The binder covered a surface on ATP synthase subunit F from Candidatus Bathyarchaeota where the end of a helix led through a loop into a strand, beside another helical stretch near the C terminus. The binder was an antibody Fv, made of heavy and light variable domains.

Target sequence: MIGYVIGDGDMVTGFRLVGVDGVEVASVDEAKQALDKALALSDVGIIVISQAYSTDPAIRDQIDKVRQERITPLIVELPGSRGQSKYIPISSTISKILGIKI

Starting design: VH: EVQLVESGGDLVKPGGSLKLSCAASGFTFSSYIMSWVRQTPDKRLEWVATINDDGDDTYYPDTVKGRFTISRDNAKNTLYLQMSSLKSEDTAMYYCTRSLLKPFLYLNAMAYWGQGTSVTVSS VL: NIMMTQSPSSLAVSAGEKVTMNCKSSQSPYIPFIGRYSLAWYQQKPGQSPKLLIYWASRRHSGVPDRFTGSGSGTDFTLTISSVQTEDLAVYYCHQVDDDLIRTFGGGTKLEIK

Nothing was tested in the laboratory, and every structure and effect on binding was a model's prediction. Numbering runs sequentially along each chain rather than following an antibody scheme. Binder residues are marked heavy or light, and unmarked residues belong to the target. Each trial altered the parent sequence, meaning the best design up to that point.

The first trial made the substitutions heavy Y106→K/light R59→Q. The tyrosine, in CDR-H3, grazed K96, while the arginine, in CDR-L2, hydrogen-bonded to the Q68 backbone and lay against I71. In the prediction, the pair seemed to hurt binding. Heavy K106 packed against I97, but light Q59 found no stable partner. Light I31 reached I97 as light F33 left it, and light Y55 settled against I71. Losing the hold on Q68 may have outweighed these gains.

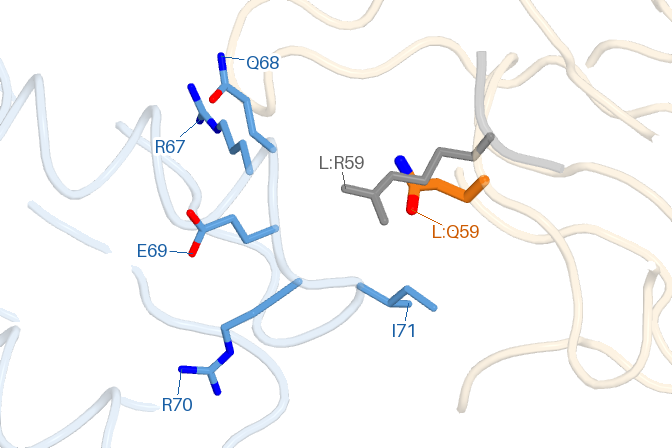
Light R59→Q near target R67, Q68, R70 and I71, with the old side chain gray, the new one orange and target residues blue. Dashes in these pictures mark polar contacts in a single prediction; the text follows the consensus of the predictions, so the two can differ.

The second trial introduced light G35→Y/light R59→Y, replacing a CDR-L1 glycine that brushed R67 and the arginine that held Q68 and I71. The combination was predicted to be strongly affinity-reducing. The model could not place the binder reliably, so there were no new contacts to interpret. Two added rings may have crowded the helix end.

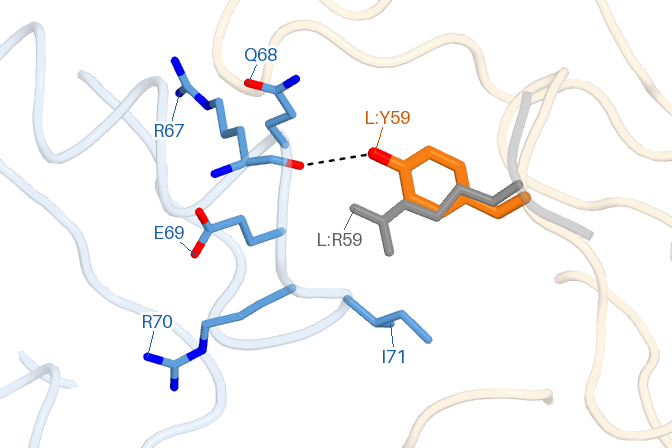
Light R59→Y beside target residues R67 to I71.

The third trial made heavy F104→W/light W56→Y. The CDR-H3 phenylalanine rested on M1, I46 and L74, and the CDR-L2 tryptophan covered I71 and L74. Predicted affinity turned out lower. Heavy W104 packed against M1, G45 and I46 and made a main-chain hydrogen bond with G99, while light Y56 had no lasting contact. Neither position now covered L74, suggesting that useful hydrophobic burial had been lost.

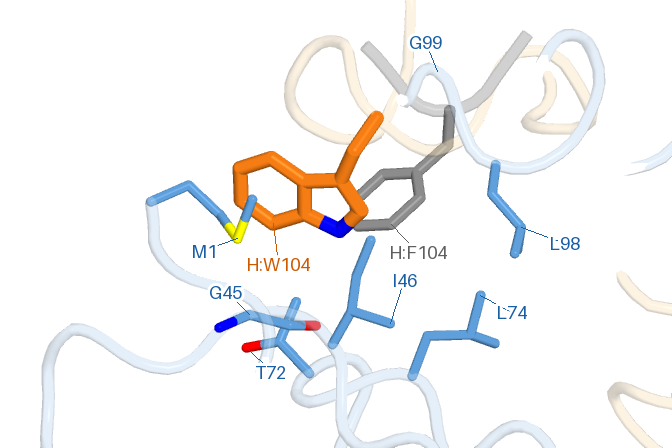
Heavy F104→W among target M1, G45, I46, L74 and G99.

The fourth trial combined heavy P103→S/light F33→L/light R59→Q. The CDR-H3 proline skimmed L98 and G99. The CDR-L1 phenylalanine packed against V76, L78 and I97 and shared a backbone hydrogen bond with E77, and the arginine still held Q68 and I71. With these substitutions, the modelled association deteriorated sharply. No dependable binding geometry emerged, so contacts could not explain the loss or assign it to any one change.

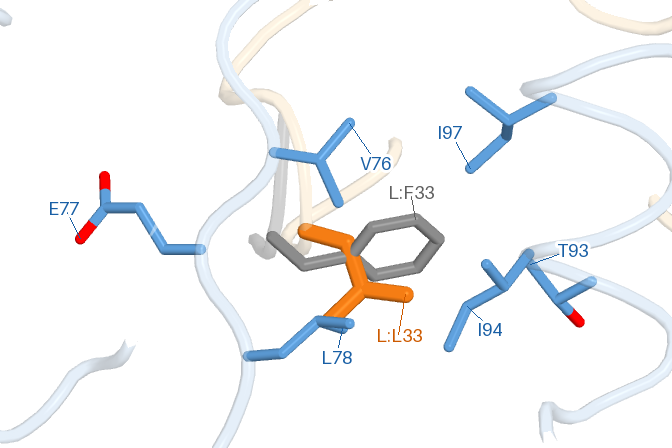
Light F33→L near target V76, E77, L78 and I97.

The fifth trial made heavy Y106→K/light Y55→V/light R59→Q. Heavy Y106 only grazed K96, the framework residue light Y55 only grazed I71, and light R59 contacted Q68 and I71. The predicted interaction was reinforced, and this design became the parent sequence. Heavy K106 lay along K96, I97 and G99 with a backbone bond to I97, light V55 packed against I71, and light Q59 bonded to the Q68 backbone. Heavy L101 gained T72 and light R36 gained L74, though light F33 lost L78.

Only light Y55→V separated this design from that of the first trial, so the valine made the difference in this background. A compact hydrophobic side chain probably let I71 sit closer and neighbouring residues settle into place.

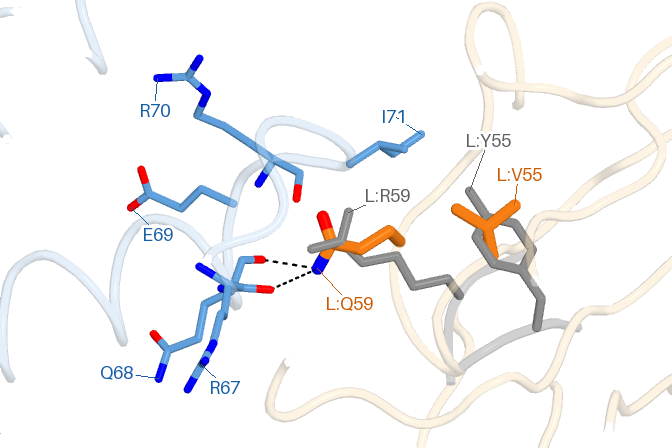
Light R59→Q and light Y55→V beside target residues R67 to I71.

The sixth trial introduced heavy L101→Y/light R36→K/light D99→E. The CDR-H3 leucine packed against T72, and the CDR-L3 aspartate barely reached K96. The CDR-L1 arginine bonded to the R67 and R70 backbones and leaned on R67 and L74. Once these were made, the computed interaction was severely undermined. Heavy Y101 bonded to the I71 backbone and touched I71, T72 and L74, while light E99 remained peripheral. Light K36 lost the R70 bond, light W56 lost I71 and light Q59 lost Q68. Lysine keeps the charge but lacks arginine's broad array of hydrogen-bond donors, which may have mattered, as may crowding by the tyrosine.

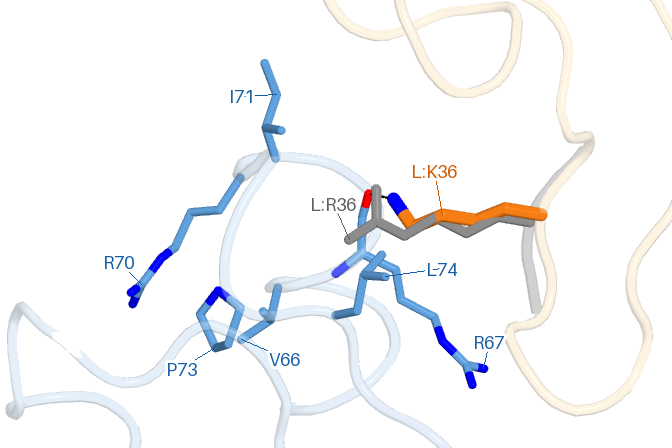
Light R36→K near target R67, R70, P73 and L74.

The seventh trial made heavy L101→I/light F33→L. The leucine touched T72, and the phenylalanine sat on V76, I94 and I97 with its backbone bonded to E77. This pair was predicted to help binding and was carried forward. Heavy I101 kept T72, and light L33 kept all three hydrophobic partners, though not the E77 bond. Heavy K106 lost its packing against I97, but heavy L100 reached I71, and light Q59 gained packing on R70 and a bond to the I71 backbone. The benefit perhaps came from a closer fit around that loop. Light F33→L had also been in the fourth trial, so its value evidently could not be judged apart from its companions.

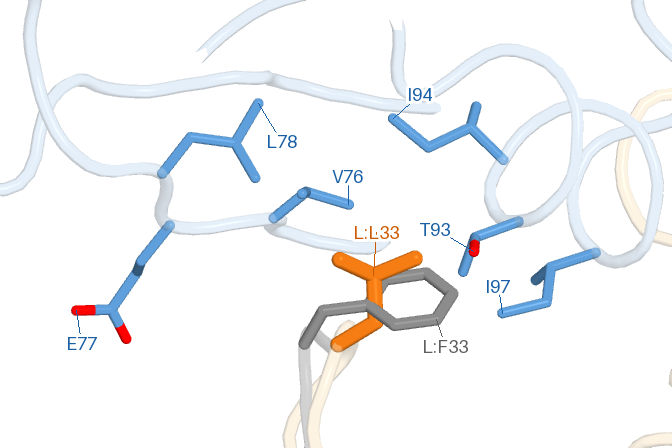
Light F33→L near target V76, E77, I94 and I97.

The eighth trial made light R36→L/light Q59→R. By now the arginine bonded to the backbones of R67, R70 and P73, and the glutamine to those of R67, Q68, R70 and I71. The model rated the pair strongly affinity-reducing. The binder shifted, leaving light L36 touching only L74 and light R59 bonded only to R67 and R70, with some packing on Q68. Light I34 and light W56 also lost hydrogen bonds. Helix ends expose backbone carbonyls that need donors, and a leucine side chain offers none, a likely part of the loss.

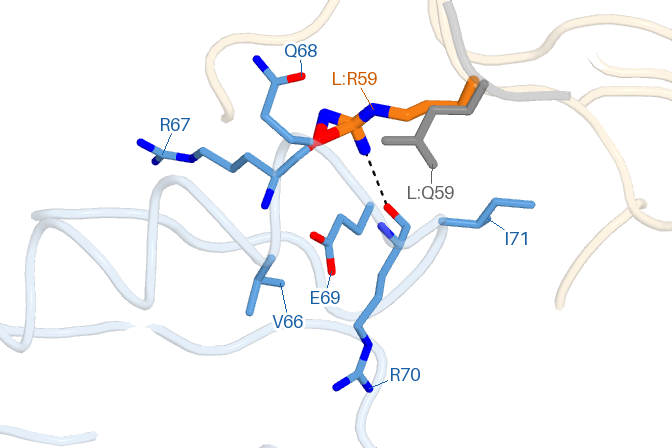
Light Q59→R beside target residues V66 to I71.

The ninth trial introduced heavy L105→F/light R36→I. The CDR-H3 leucine packed against L74 and shared a backbone bond with L98, and the arginine held R67, R70, P73 and L74. Computed affinity came out far lower. Heavy F105 touched L74 and I97 without the L98 bond, while light I36 merely skimmed L74. Light L33 regained E77 but lost V76, and light Q59 lost its I71 bond. Added hydrophobic contact apparently could not replace the missing hydrogen bonds.

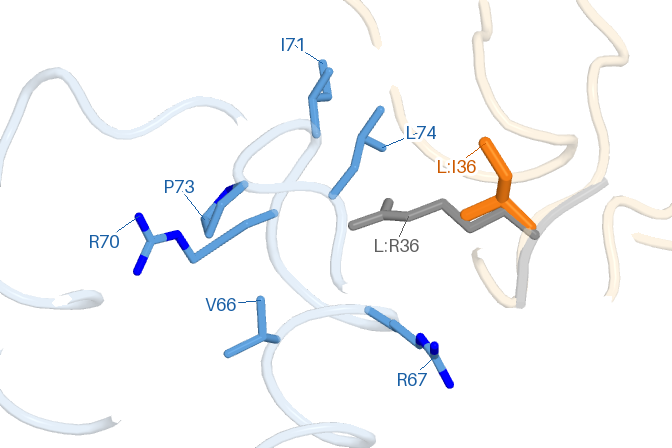
Light R36→I near target R67, R70, P73 and L74.

The tenth trial made heavy P103→S/light D99→E. The proline brushed L98 and G99, and the aspartate had no persistent contact. With this pair, the predicted association improved, giving a new parent sequence. Heavy S103 only grazed G99, but light E99 packed against I97. Heavy K106 gained I97 and L98, and light L33 gained T93. Glutamate's extra methylene may have supplied reach, and removing proline may have let CDR-H3 relax against the target, but the two effects were not separated.

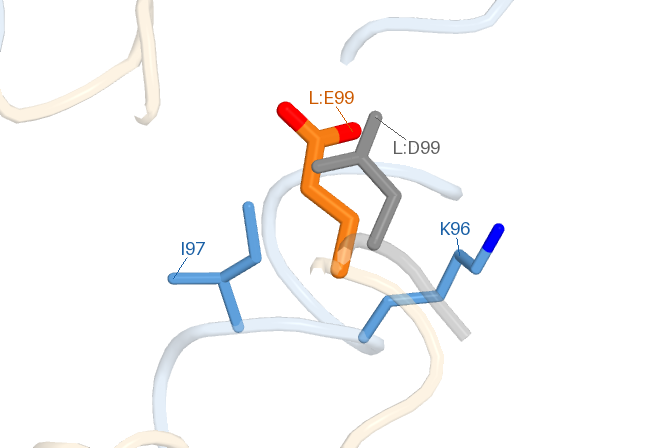
Light D99→E beside target K96 and I97.

The eleventh trial combined heavy L107→M/light L33→W/light V55→L. Heavy L107, in CDR-H3, touched I97, light L33 nestled among V76, T93, I94, I97 and L98, and light V55 met I71. These substitutions greatly undermined the modelled interaction. Heavy M107 and light L55 kept their partners, but light W33 retained only I94 and I97. Heavy K106 lost a bond to S95, light I34 lost L74 and light Q59 lost packing on I71. Tryptophan was plausibly too large for a site that had accommodated phenylalanine and leucine.

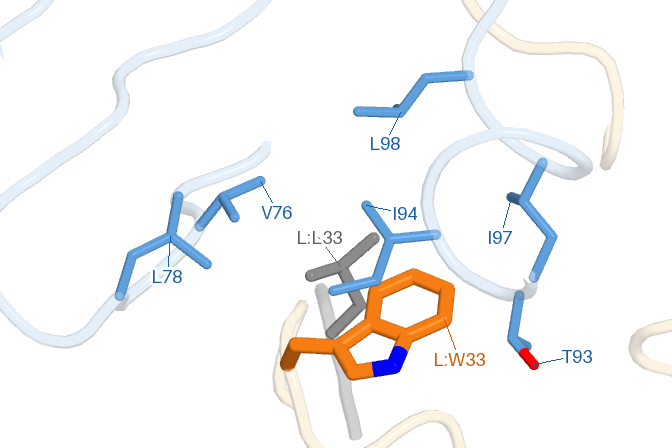
Light L33→W among target V76, T93, I94, I97 and L98.

The twelfth trial made heavy F104→M/light G35→W. The phenylalanine packed against I2, G45 and I46 with a backbone bond to G99, and the glycine lay just within reach of R67. Once they were replaced, the predicted interaction weakened. Heavy M104 kept only I46, while light W35 lay against R67. Heavy L100 and heavy I101 both lost I71, and heavy K106 lost its S95 bond. Methionine probably covered the patch less well than a flat ring, and the tryptophan may have displaced nearby loops.

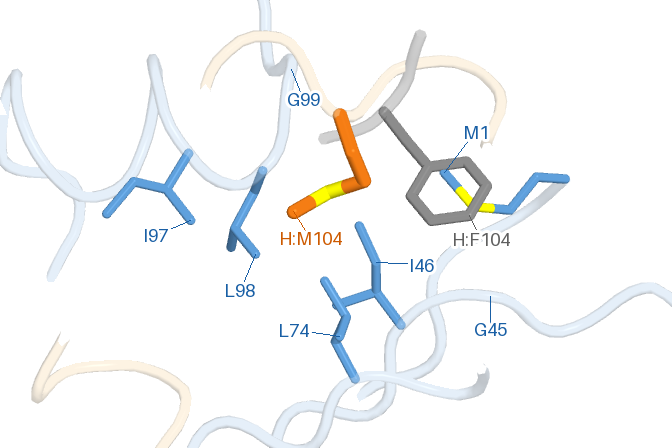
Heavy F104→M near target G45, I46 and G99.

The thirteenth trial introduced light V55→D/light D100→P. The valine packed against I71, and the CDR-L3 aspartate formed a salt bridge with K96. This change seemed, in the model, to hurt binding badly. Light D55 scarcely touched I71, and light P100 made no consistent contact. Heavy I101 also lost I71, and heavy K106 lost packing on I97 and L98. Placing a charge beside a hydrophobic residue and removing an ion pair could each have been costly.

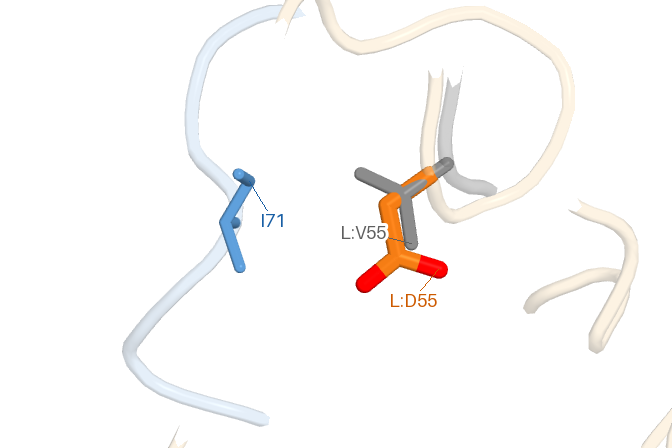
Light V55→D beside target I71.

The fourteenth trial made light I34→V/light R36→S, both in CDR-L1. The isoleucine packed against L74 and bonded through its backbone to R67, and the arginine held R67, R70, P73 and L74. The pair was computed to be strongly affinity-reducing. Light V34 kept its bond but lost L74, light S36 only brushed R67, and light Q59 lost I71 while gaining packing on Q68. Serine can donate a hydrogen bond but was presumably too short to do so here.

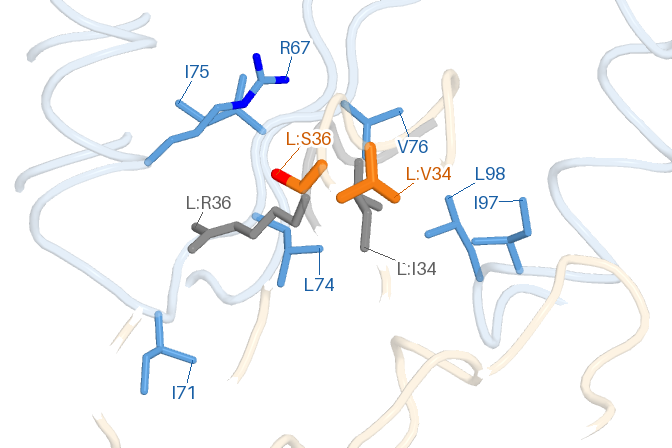
Light I34→V and light R36→S near target R67, I71 and L74.

The fifteenth trial made heavy S103→L/heavy L107→F. The serine grazed G99, and the leucine packed against I97. Predicted affinity turned out essentially unchanged, and the parent sequence was kept. Heavy L103 skimmed M1, G99 and I100, and heavy F107 moved onto L98. Heavy F104 exchanged I2 and its G99 bond for L74, L98 and I100, while heavy L105 lost L74. Gains and losses appeared to cancel.

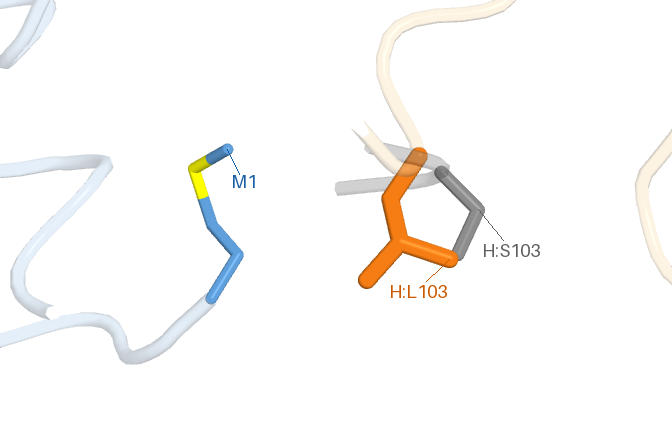
Heavy S103→L beside target M1.

The sixteenth trial introduced heavy K106→T/light G35→M. The lysine bonded to the S95 and I97 backbones and lay along I97, L98 and G99, whereas the glycine hardly met R67. With these substitutions, the modelled association deteriorated. Heavy T106 bonded to the K96 and I97 backbones but lost the packing, light M35 rested on R67, and light L33 lost T93. Threonine probably lacked lysine's useful length, although the glycine replacement could also have contributed.

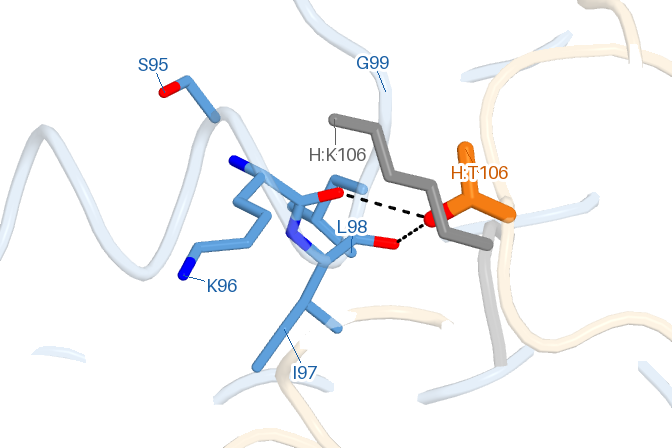
Heavy K106→T beside target residues S95 to G99.

The best design overall came from the tenth trial. It carried heavy L101→I/P103→S/Y106→K and light F33→L/Y55→V/R59→Q/D99→E, and was predicted to bind far better than the starting design, with a confidently modelled interface.

Final design: VH: EVQLVESGGDLVKPGGSLKLSCAASGFTFSSYIMSWVRQTPDKRLEWVATINDDGDDTYYPDTVKGRFTISRDNAKNTLYLQMSSLKSEDTAMYYCTRSLIKSFLKLNAMAYWGQGTSVTVSS VL: NIMMTQSPSSLAVSAGEKVTMNCKSSQSPYIPLIGRYSLAWYQQKPGQSPKLLIVWASQRHSGVPDRFTGSGSGTDFTLTISSVQTEDLAVYYCHQVDEDLIRTFGGGTKLEIK

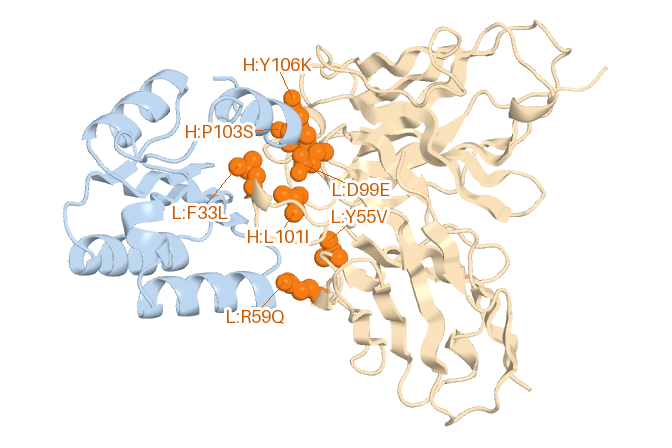
The whole final complex, with the target pale blue, the binder pale orange and side chains that differ from the start as orange spheres.

The predictions favored a binder that offered hydrogen-bond donors to the target backbone from R67 to P73. Arginine at light 36 and glutamine at light 59 did this, the glutamine paying off in designs that also had a small valine at light 55. Around I71, T72 and L74, they favored hydrophobic cover from that valine, light W56, light I34 and heavy L100, I101 and L105. Leucine at light 33 suited the site between V76 and I97, and phenylalanine at heavy 104 suited I2, G45 and I46. The C-terminal stretch took a long lysine at heavy 106, with heavy L107 and light E99 against I97, while acidic light D100 and heavy D56 paired with K96 and K101.

The predictions argued most consistently against replacing light R36, since every design that did so fared far worse. They also disfavored designs with bulk in place of light G35, tryptophan at light 33, smaller rings at light 56, or a charge at light 55 together with loss of the K96 salt bridge. Because substitutions always came in groups, these warnings applied most firmly to the combinations tried.